Biochemist: Which surface of the target, a Tox-REase-7 domain-containing protein from Actinomycetes, does this nanobody cover? These are the sequences.

Target: MAGVRAAGTTGESLAGIVKNTTRIPSASGKAAYRIPDELNSSVLGEVKNVGSLGYSSQIRDFHTYAVTNDLEFVLYVRPSTVFRGQLAQLEKYGGVTRVDVPGL

Starting binder: QVKLQESGGGLVQPGGSLRLSCASSVPISSFRFMGWYRQAPGKQRELVAGIGSDGGTGYADSVKGRFTISRDDAKNTVFLQMNSLTTEDTAVYYCNAYYRRGGKIKYYWGQGTQVTVSS

Predicted structure:
């Protein structure tokens, strides 16, 4: 069991991103709003410290916002994280940018 | 200027079929990916089907086995064949495509076409 991660703020530091506090609408309606970990004029980014990741309502909300606002959608994940389903397809064709973060 | 134009929406009974088309003003070989999104009133816009530049396809679980995405590069068109429709498929369907230019991703949307599944 290597790389058990501490709190989410540690993930942002390891990913090298400046933490965002700006809210975006939850298009899925599954939340009142979402707060992506990274949001600037070019990028919507999110740190996901998980072994497996699919196209959940949260990921869909982030992806949809990025596409409608001409942003790069970036996921910072473990090198070992497995993308599934539509998320794997999007990564294959460049619709999401995967960044592997050692130590997550 | 890149333009995407959807067609083929309409009113259909449950169990019926429709075929949507998304015509592009530029060669579709220029895009890395083309996809169909849908949005019901008050609901999220969701990616339901996508097709990559190499012809690889993917589908949302809710439509897998019923919808088929395909492309015809000679016609600059992507299609969505929708079979076994239910009222839950009622939505505006949007075509989306993207490529990269100068290292930056650029997205294009069509205007949408209404699909209504009702008795």
């Amino acid at each position: 069991m290597a790389g058990v991660r501490a709190a989410g703020t540690t993930g942002e530091s390891l990913a090298g991103i400046v933490k965002n506090t700006t809210r975006i609408p939850s298009a899925s309606g599954k939340a009142a709003y979402r707060i992506p970990d990274e949001l600037n004029s070019s990028v919507l980014g999110e740190v996901k410290n998980v072994g497996s990741l699919g196209y959940s309502s949260q990921i869909r909300d982030f992806h949809t916002y990025a596409v409608t606002n001409d942003l790069e959608f970036v996921l910072y994940v473990r090198p070992s994280t497995v993308f599934r389903g539509q998320l794997a397809q999007l990564e294959k064709y460049g619709g999401v940018t995967r960044v592997d973060v050692p130590g997550l | 200027q890149v333009k995407l134009q959807e067609s083929g929406g309409g009113l259909v009974q449950p169990g019926g079929s429709l075929r949507l088309s998304c015509a592009s003003s530029v060669p579709i070989s220029s895009f890395r990916f083309m996809g169909w999104y849908r949005q019901a009133p008050g609901k999220q816009r969701e990616l339901v089907a996508g097709i990559g530049s190499d012809g690889g396809t993917g589908y949302a679980d809710s439509v897998k086995g019923r919808f088929t995405i395909s492309r015809d590069d000679a016609k600059n068109t992507v299609f969505l064949q929708m079979n076994s429709l239910t009222t839950e498929d009622t939505a505006v369907y949007y075509c989306n495509a993207y490529y990269r230019r100068g290292g930056k991703i650029k997205y294009y949307w069509g205007q949408g076409t209404q699909v209504t599944v009702s008795s």

Structural biologist: It covers the target's helical stretches around Val67 and Tyr93, plus the neighboring Asp70, Leu71, Glu72, Gly94 and Gly95. Numbering is sequential along each chain, with no antibody scheme. All structures and binding changes here are computed rather than measured. Edited residues are always the binder's, and their partners are the target's.

Biochemist: Is binding impaired by F33R+Y59D+Y98R? Phe33 in CDR1 rests against Gln89, Leu90 and Tyr93, and Tyr59 in CDR2 grazes Gln86. Tyr98 in CDR3 lies along Tyr93, Gly94 and Gly95, hydrogen-bonding to that backbone.

Structural biologist: Yes, severely, the prediction says, and no reliable pose emerges. Charges may suit this largely nonpolar patch poorly, though no single edit can be blamed.

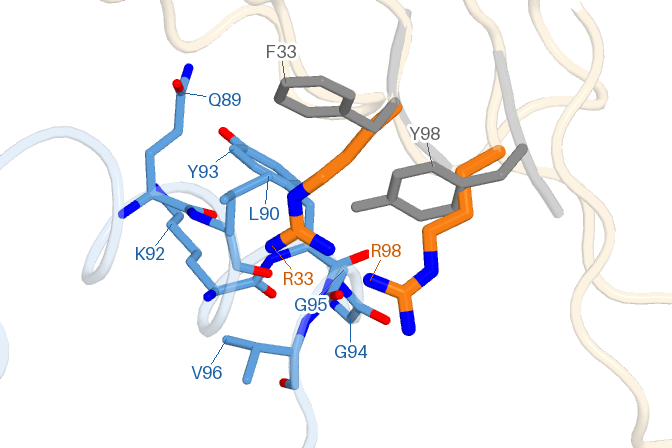
Y98R and F33R near target Leu90, Tyr93 and Gly94, overlaid on the earlier pose, with old side chains gray, new ones orange and target residues blue. The close-ups each come from a single predicted structure, whose polar contacts are dashed; the text goes by what most predictions agree on, which may be fewer bonds.

Biochemist: Is G50A+G52D+G56A a downgrade from the incumbent, our best design so far? In CDR2, Gly50's backbone hydrogen-bonds to Gln89, Gly52 brushes Tyr93, and Gly56 brushes both.

Structural biologist: Yes, a steep predicted downgrade, with no convincing placement. The loop may need glycine's small size or flexibility at some of these positions.

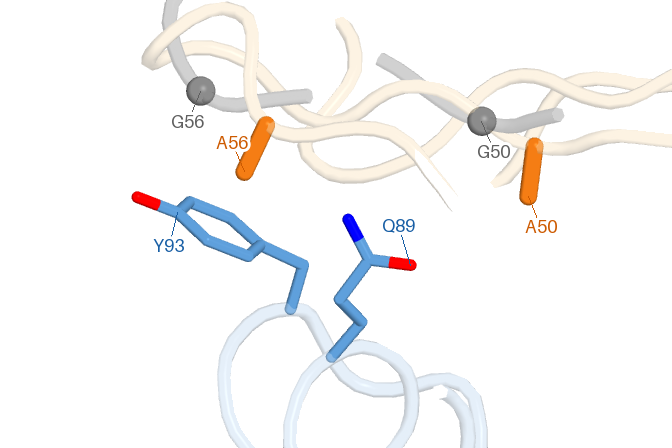
G56A and G50A beside target Gln89 and Tyr93.

Biochemist: Would F33S+D54F+K106H bind any differently? Besides Phe33's packing, it alters Asp54 in CDR2, which pairs with Lys92 and hydrogen-bonds and packs against Tyr93, and Lys106 in CDR3, which pairs with Asp70.

Structural biologist: Yes, far more weakly in the model, which finds no dependable pose. Giving up salt bridges and an aromatic contact together may be too much.

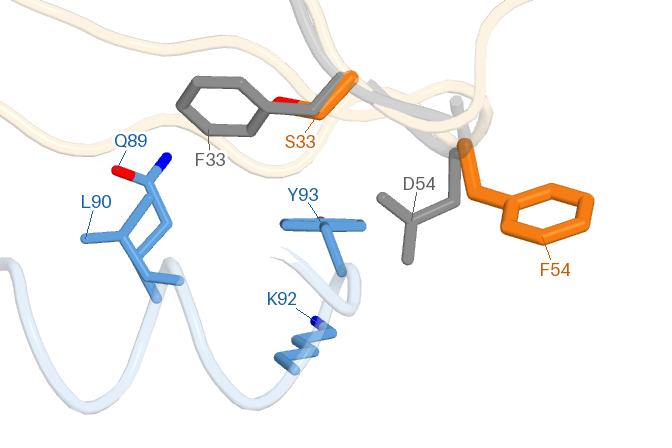
D54F and F33S on the earlier pose, near target Leu90, Lys92 and Tyr93.

Biochemist: Is T57S+Y98N+K104H a stronger or weaker candidate? Thr57 in CDR2 skims Gln89, Tyr98 covers the Tyr93 to Gly95 segment, and Lys104 in CDR3 has no lasting partner.

Structural biologist: Much weaker, the prediction suggests, and its position is uncertain. I suspect the loss of Tyr98, the most engaged of these residues.

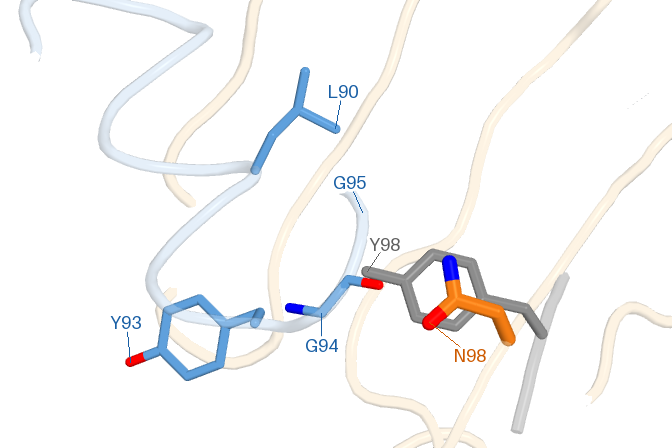
Y98N near target Leu90, Tyr93, Gly94 and Gly95.

Biochemist: Does D54A+Y59H+I105L impair binding? Asp54 holds Lys92 and Tyr93, Tyr59 just reaches Gln86, and Ile105 in CDR3 leans on Glu72.

Structural biologist: Yes, heavily, as computed, leaving no trustworthy pose. Alanine cannot make aspartate's polar bonds, but the other edits may contribute.

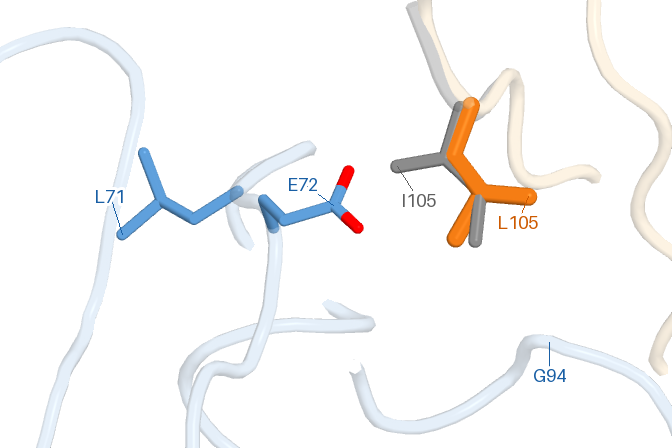
I105L on the earlier pose, near target Leu71, Glu72 and Gly94.

Biochemist: Should we consider F33G+I51V+I105L a downgrade? Phe33 sits against Gln89, Leu90 and Tyr93, Ile51 in CDR2 grazes Gln89, and Ile105 meets Glu72.

Structural biologist: Yes, a large predicted one, without a settled pose. Glycine could leave a cavity at 33, although I105L recurs here and is also suspect.

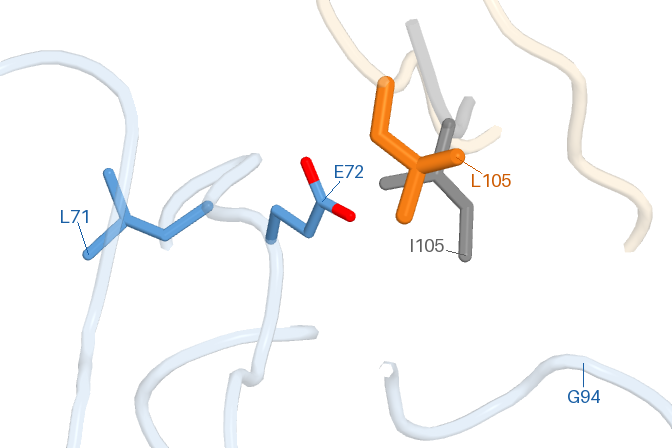
I105L beside target Leu71, Glu72 and Gly94.

Biochemist: Would R32K change binding? Arg32 in CDR1 hydrogen-bonds to Lys92's backbone and lies against Tyr93.

Structural biologist: No, it is predicted to bind about the same, and the incumbent stays. Lysine only brushes Tyr93, and some framework contacts lapse, including binder Tyr37's with target His63. Arginine's contacts look dispensable.

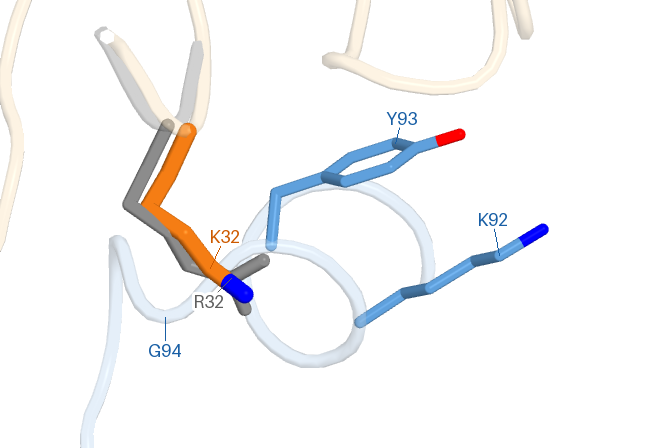
R32K near target Lys92, Tyr93 and Gly94.

Biochemist: Stronger or weaker with G56K? That glycine lightly touches Gln89 and Tyr93.

Structural biologist: Far weaker, according to the model, with no credible pose. A long side chain may not fit, or its charge may repel target Lys92.

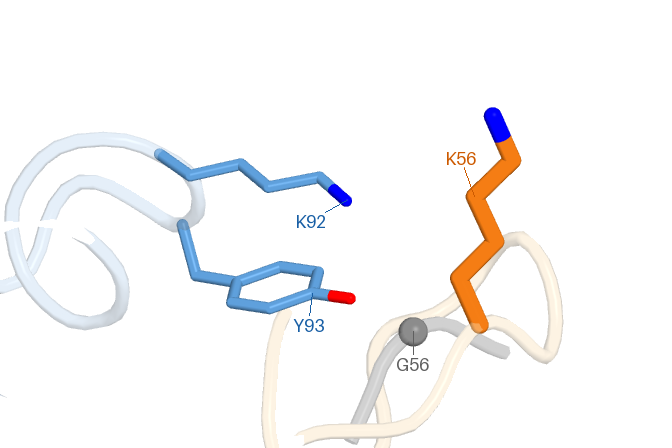
G56K beside target Lys92 and Tyr93.

Biochemist: Is binding impaired by G56F, at that same glycine by Gln89 and Tyr93?

Structural biologist: Yes, predicted binding drops sharply, and the pose is again unresolved. Phenylalanine is uncharged, so crowding or a need for glycine's backbone angles better explains both variants.

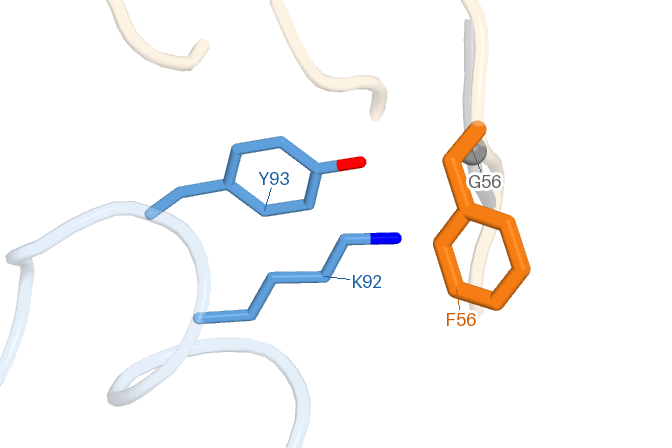
G56F beside target Lys92 and Tyr93.

Biochemist: Is Y107H a downgrade? Tyr107 in CDR3 packs against Val67 and Asp70 and hydrogen-bonds to Leu71's backbone.

Structural biologist: Yes, a plain downgrade in the prediction. Histidine keeps only Val67, probably because it has less reach. A new bond from binder Arg32 to Tyr93's backbone doesn't compensate.

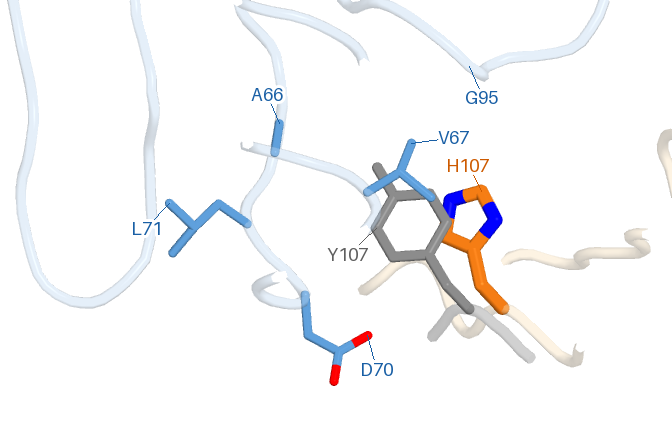
Y107H near target Val67, Asp70 and Leu71.

Biochemist: Would Y98N alone bind differently? It replaces the ring spanning Tyr93, Gly94 and Gly95.

Structural biologist: Yes, much more weakly, as modelled, with no reliable placement. This edit could by itself account for the earlier result with T57S+Y98N+K104H. Asparagine is probably too small and polar to cover the exposed glycines.

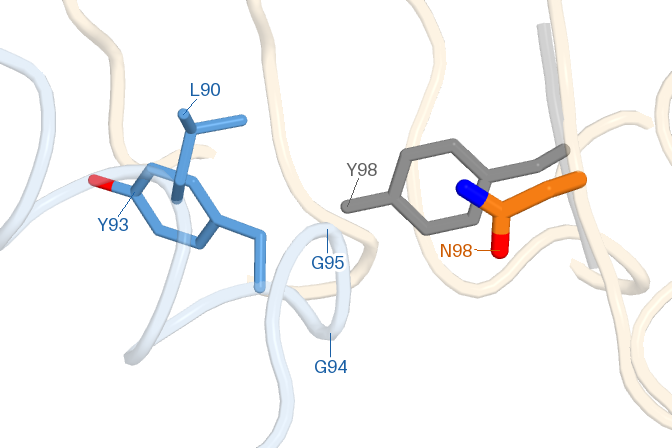
Y98N against target Tyr93, Gly94 and Gly95.

Biochemist: Is G58S a stronger or weaker candidate? Gly58 in CDR2 hardly reaches Gln89.

Structural biologist: Stronger, the prediction indicates, and it becomes the incumbent. Serine packs against Gln89, plausibly filling a small gap. That seems to outweigh lost framework packing at binder Tyr37, Gln44 and Leu47.

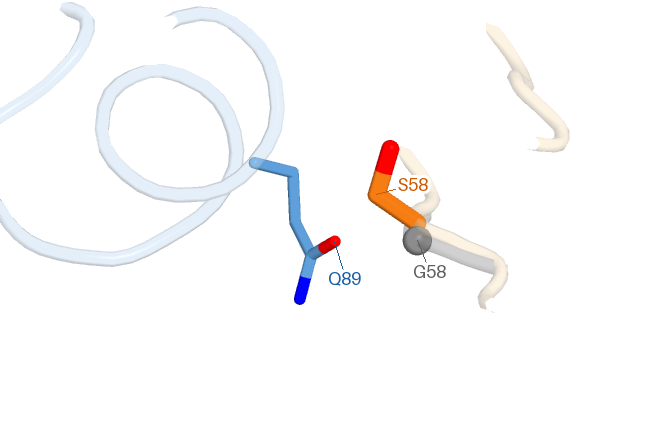
G58S beside target Gln89.

Biochemist: Does G52D+S58T+Y107F impair binding? Gly52 skims Tyr93, Ser58 meets Gln89, and Tyr107 contacts Val67, Asp70 and Leu71's backbone.

Structural biologist: Yes, greatly, by prediction, and no clear pose remains. Phenylalanine lacks tyrosine's hydrogen-bonding hydroxyl, but G52D has now appeared in two such variants, so the cause is open.

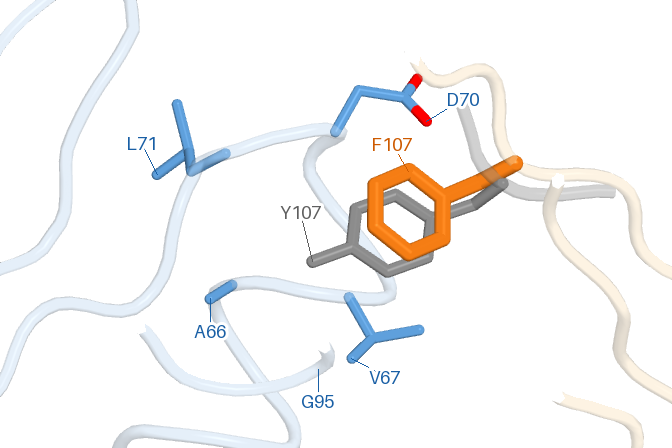
Y107F on the earlier pose, near target Val67, Asp70 and Leu71.

Biochemist: Is R100D a downgrade? Arg100 in CDR3 forms a salt bridge with Glu72 and hydrogen-bonds to Thr97 and Gly94's backbone.

Structural biologist: Yes, a major computed downgrade. Aspartate holds no steady contact, and binder Tyr107 loses its bond to Leu71. Repulsion from Glu72 is a likely reason.

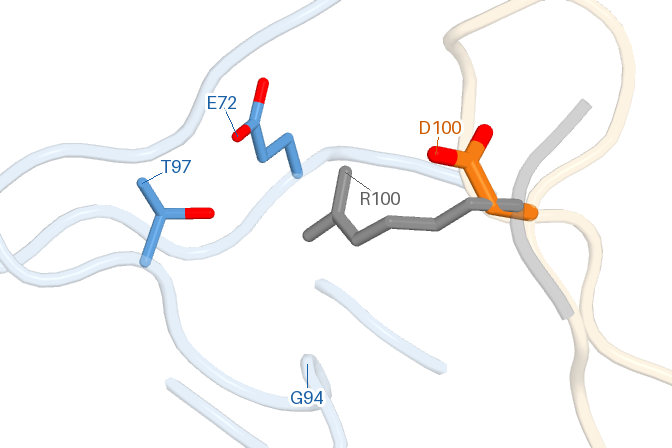
R100D near target Glu72, Gly94 and Thr97.

Biochemist: Would R32K+Y98L+I105V bind differently? Arg32 now only grazes Lys92, Tyr93 and Gly94, Tyr98 still covers Tyr93 to Gly95, and Ile105 touches Glu72.

Structural biologist: Yes, more strongly in the model, so all three edits carry forward. Lys32 brushes Tyr93, Leu98 rests on Gly94, and Val105 contacts Asp70, Leu71 and Glu72. Binder Lys106 regains its salt bridge with Asp70, while Tyr107 trades its Leu71 bond and Asp70 packing for a backbone bond to Asp70. Smaller nonpolar residues may let CDR3 settle differently. Credit can't be divided, but position 98 evidently can do without a ring.

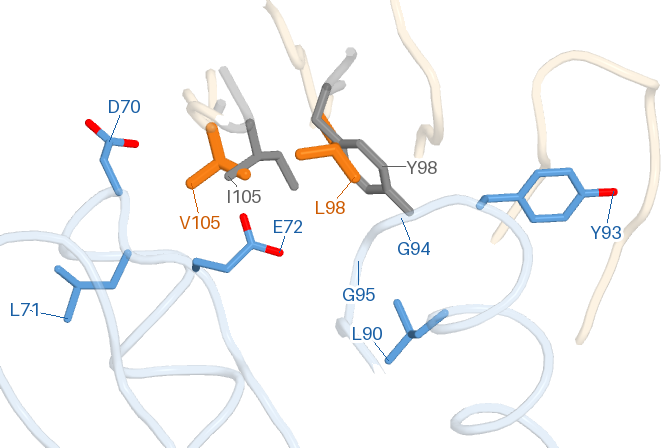
Y98L and I105V near target Asp70, Leu71, Glu72 and Gly94.

Biochemist: Stronger or weaker with F33L+L98M+G103S? Phe33 contacts Gln89, Leu90 and Tyr93, Leu98 covers Gly94, and Gly103 in CDR3 skims Glu72.

Structural biologist: Stronger, as predicted, making this the incumbent. Leu33 keeps only Tyr93, Met98 reaches Gly94 and Gly95, and Ser103 still just skims Glu72. Binder Arg100 takes over from Val105 in packing against Glu72. Flexible methionine may cover the glycines better, though that edit isn't isolated.

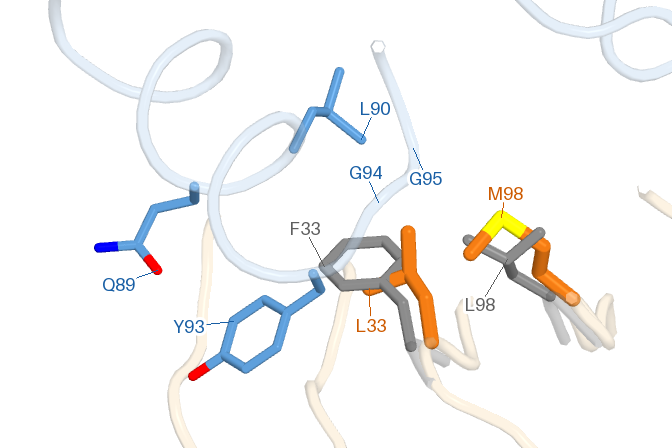
F33L and L98M near target Tyr93, Gly94 and Gly95.

Biochemist: Is binding impaired by D54T+S58L+R100N? Asp54 engages Lys92 and Tyr93, Ser58 touches Gln89, and Arg100 holds Glu72, Gly94 and Thr97.

Structural biologist: No, predicted binding is preserved, and the incumbent stays. Thr54 keeps its bond and packing with Tyr93, Leu58 meets Gln86, and Asn100 merely brushes Gly94. The salt bridges at binder positions 54, 100 and 106 vanish. New framework contacts, such as binder Tyr37 on target Val67 and binder Arg45 on target Thr68, may compensate. Neutral asparagine would also escape the repulsion I suspect for aspartate at 100.

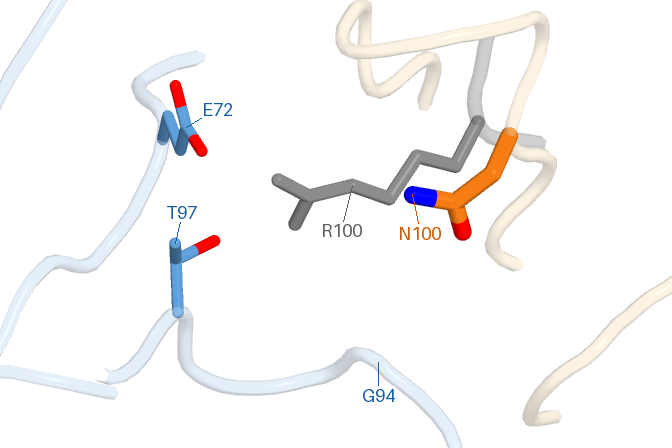
R100N near target Glu72, Gly94 and Thr97.

Biochemist: Should V105S count as a downgrade? Val105 now sits against Leu71.

Structural biologist: Yes, a large one, as computed. Serine only grazes Asp70 and Gly94, and binder Arg100 stops packing against Glu72, although Tyr107 regains packing on Asp70. This spot probably needs a nonpolar side chain.

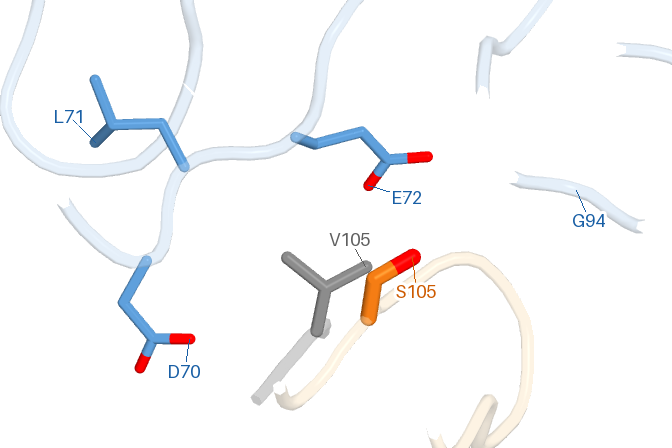
V105S near target Asp70, Leu71, Glu72 and Gly94.

Biochemist: Which design comes out best overall?

Structural biologist: The one carrying R32K+F33L+G58S+Y98M+G103S+I105V. It is predicted to bind far better than the start, with a confidently modelled interface.

Final binder: QVKLQESGGGLVQPGGSLRLSCASSVPISSFKLMGWYRQAPGKQRELVAGIGSDGGTSYADSVKGRFTISRDDAKNTVFLQMNSLTTEDTAVYYCNAMYRRGSKVKYYWGQGTQVTVSS

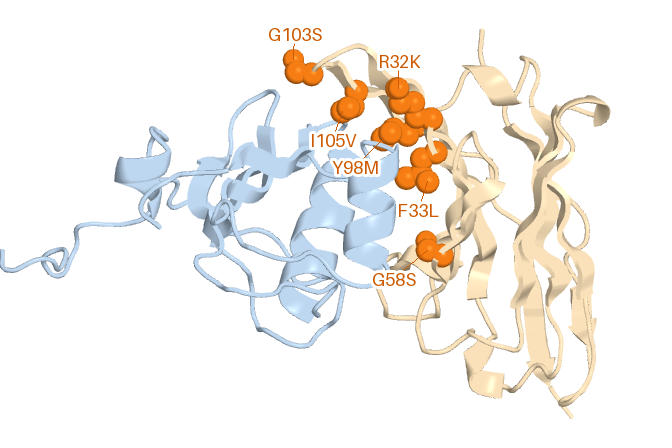
The final complex, with the target pale blue, the binder pale orange and side chains that differ from the start as orange spheres.

Biochemist: So what does this target want from a binder?

Structural biologist: The predictions favor nonpolar cover in the middle: methionine or leucine at binder position 98 over the target's glycines, leucine or phenylalanine at 33 against Tyr93, and valine at 105 against Leu71. Binder Tyr107 and Trp109 cover Val67, with tyrosine preferred to histidine at 107. In CDR2 they favor serine at 58 against Gln89, and glycine at 56, whose backbone bonds to Tyr93 in the final design.

Complementary charges line the edges: binder Glu46, Asp54, Arg100 and Lys106 pair with target Arg60, Lys92, Glu72 and Asp70, respectively. The last three pairs appear replaceable when other contacts form. The predictions argue against bulk at 56, a negative charge at 100, and small polar residues at 98 or 105.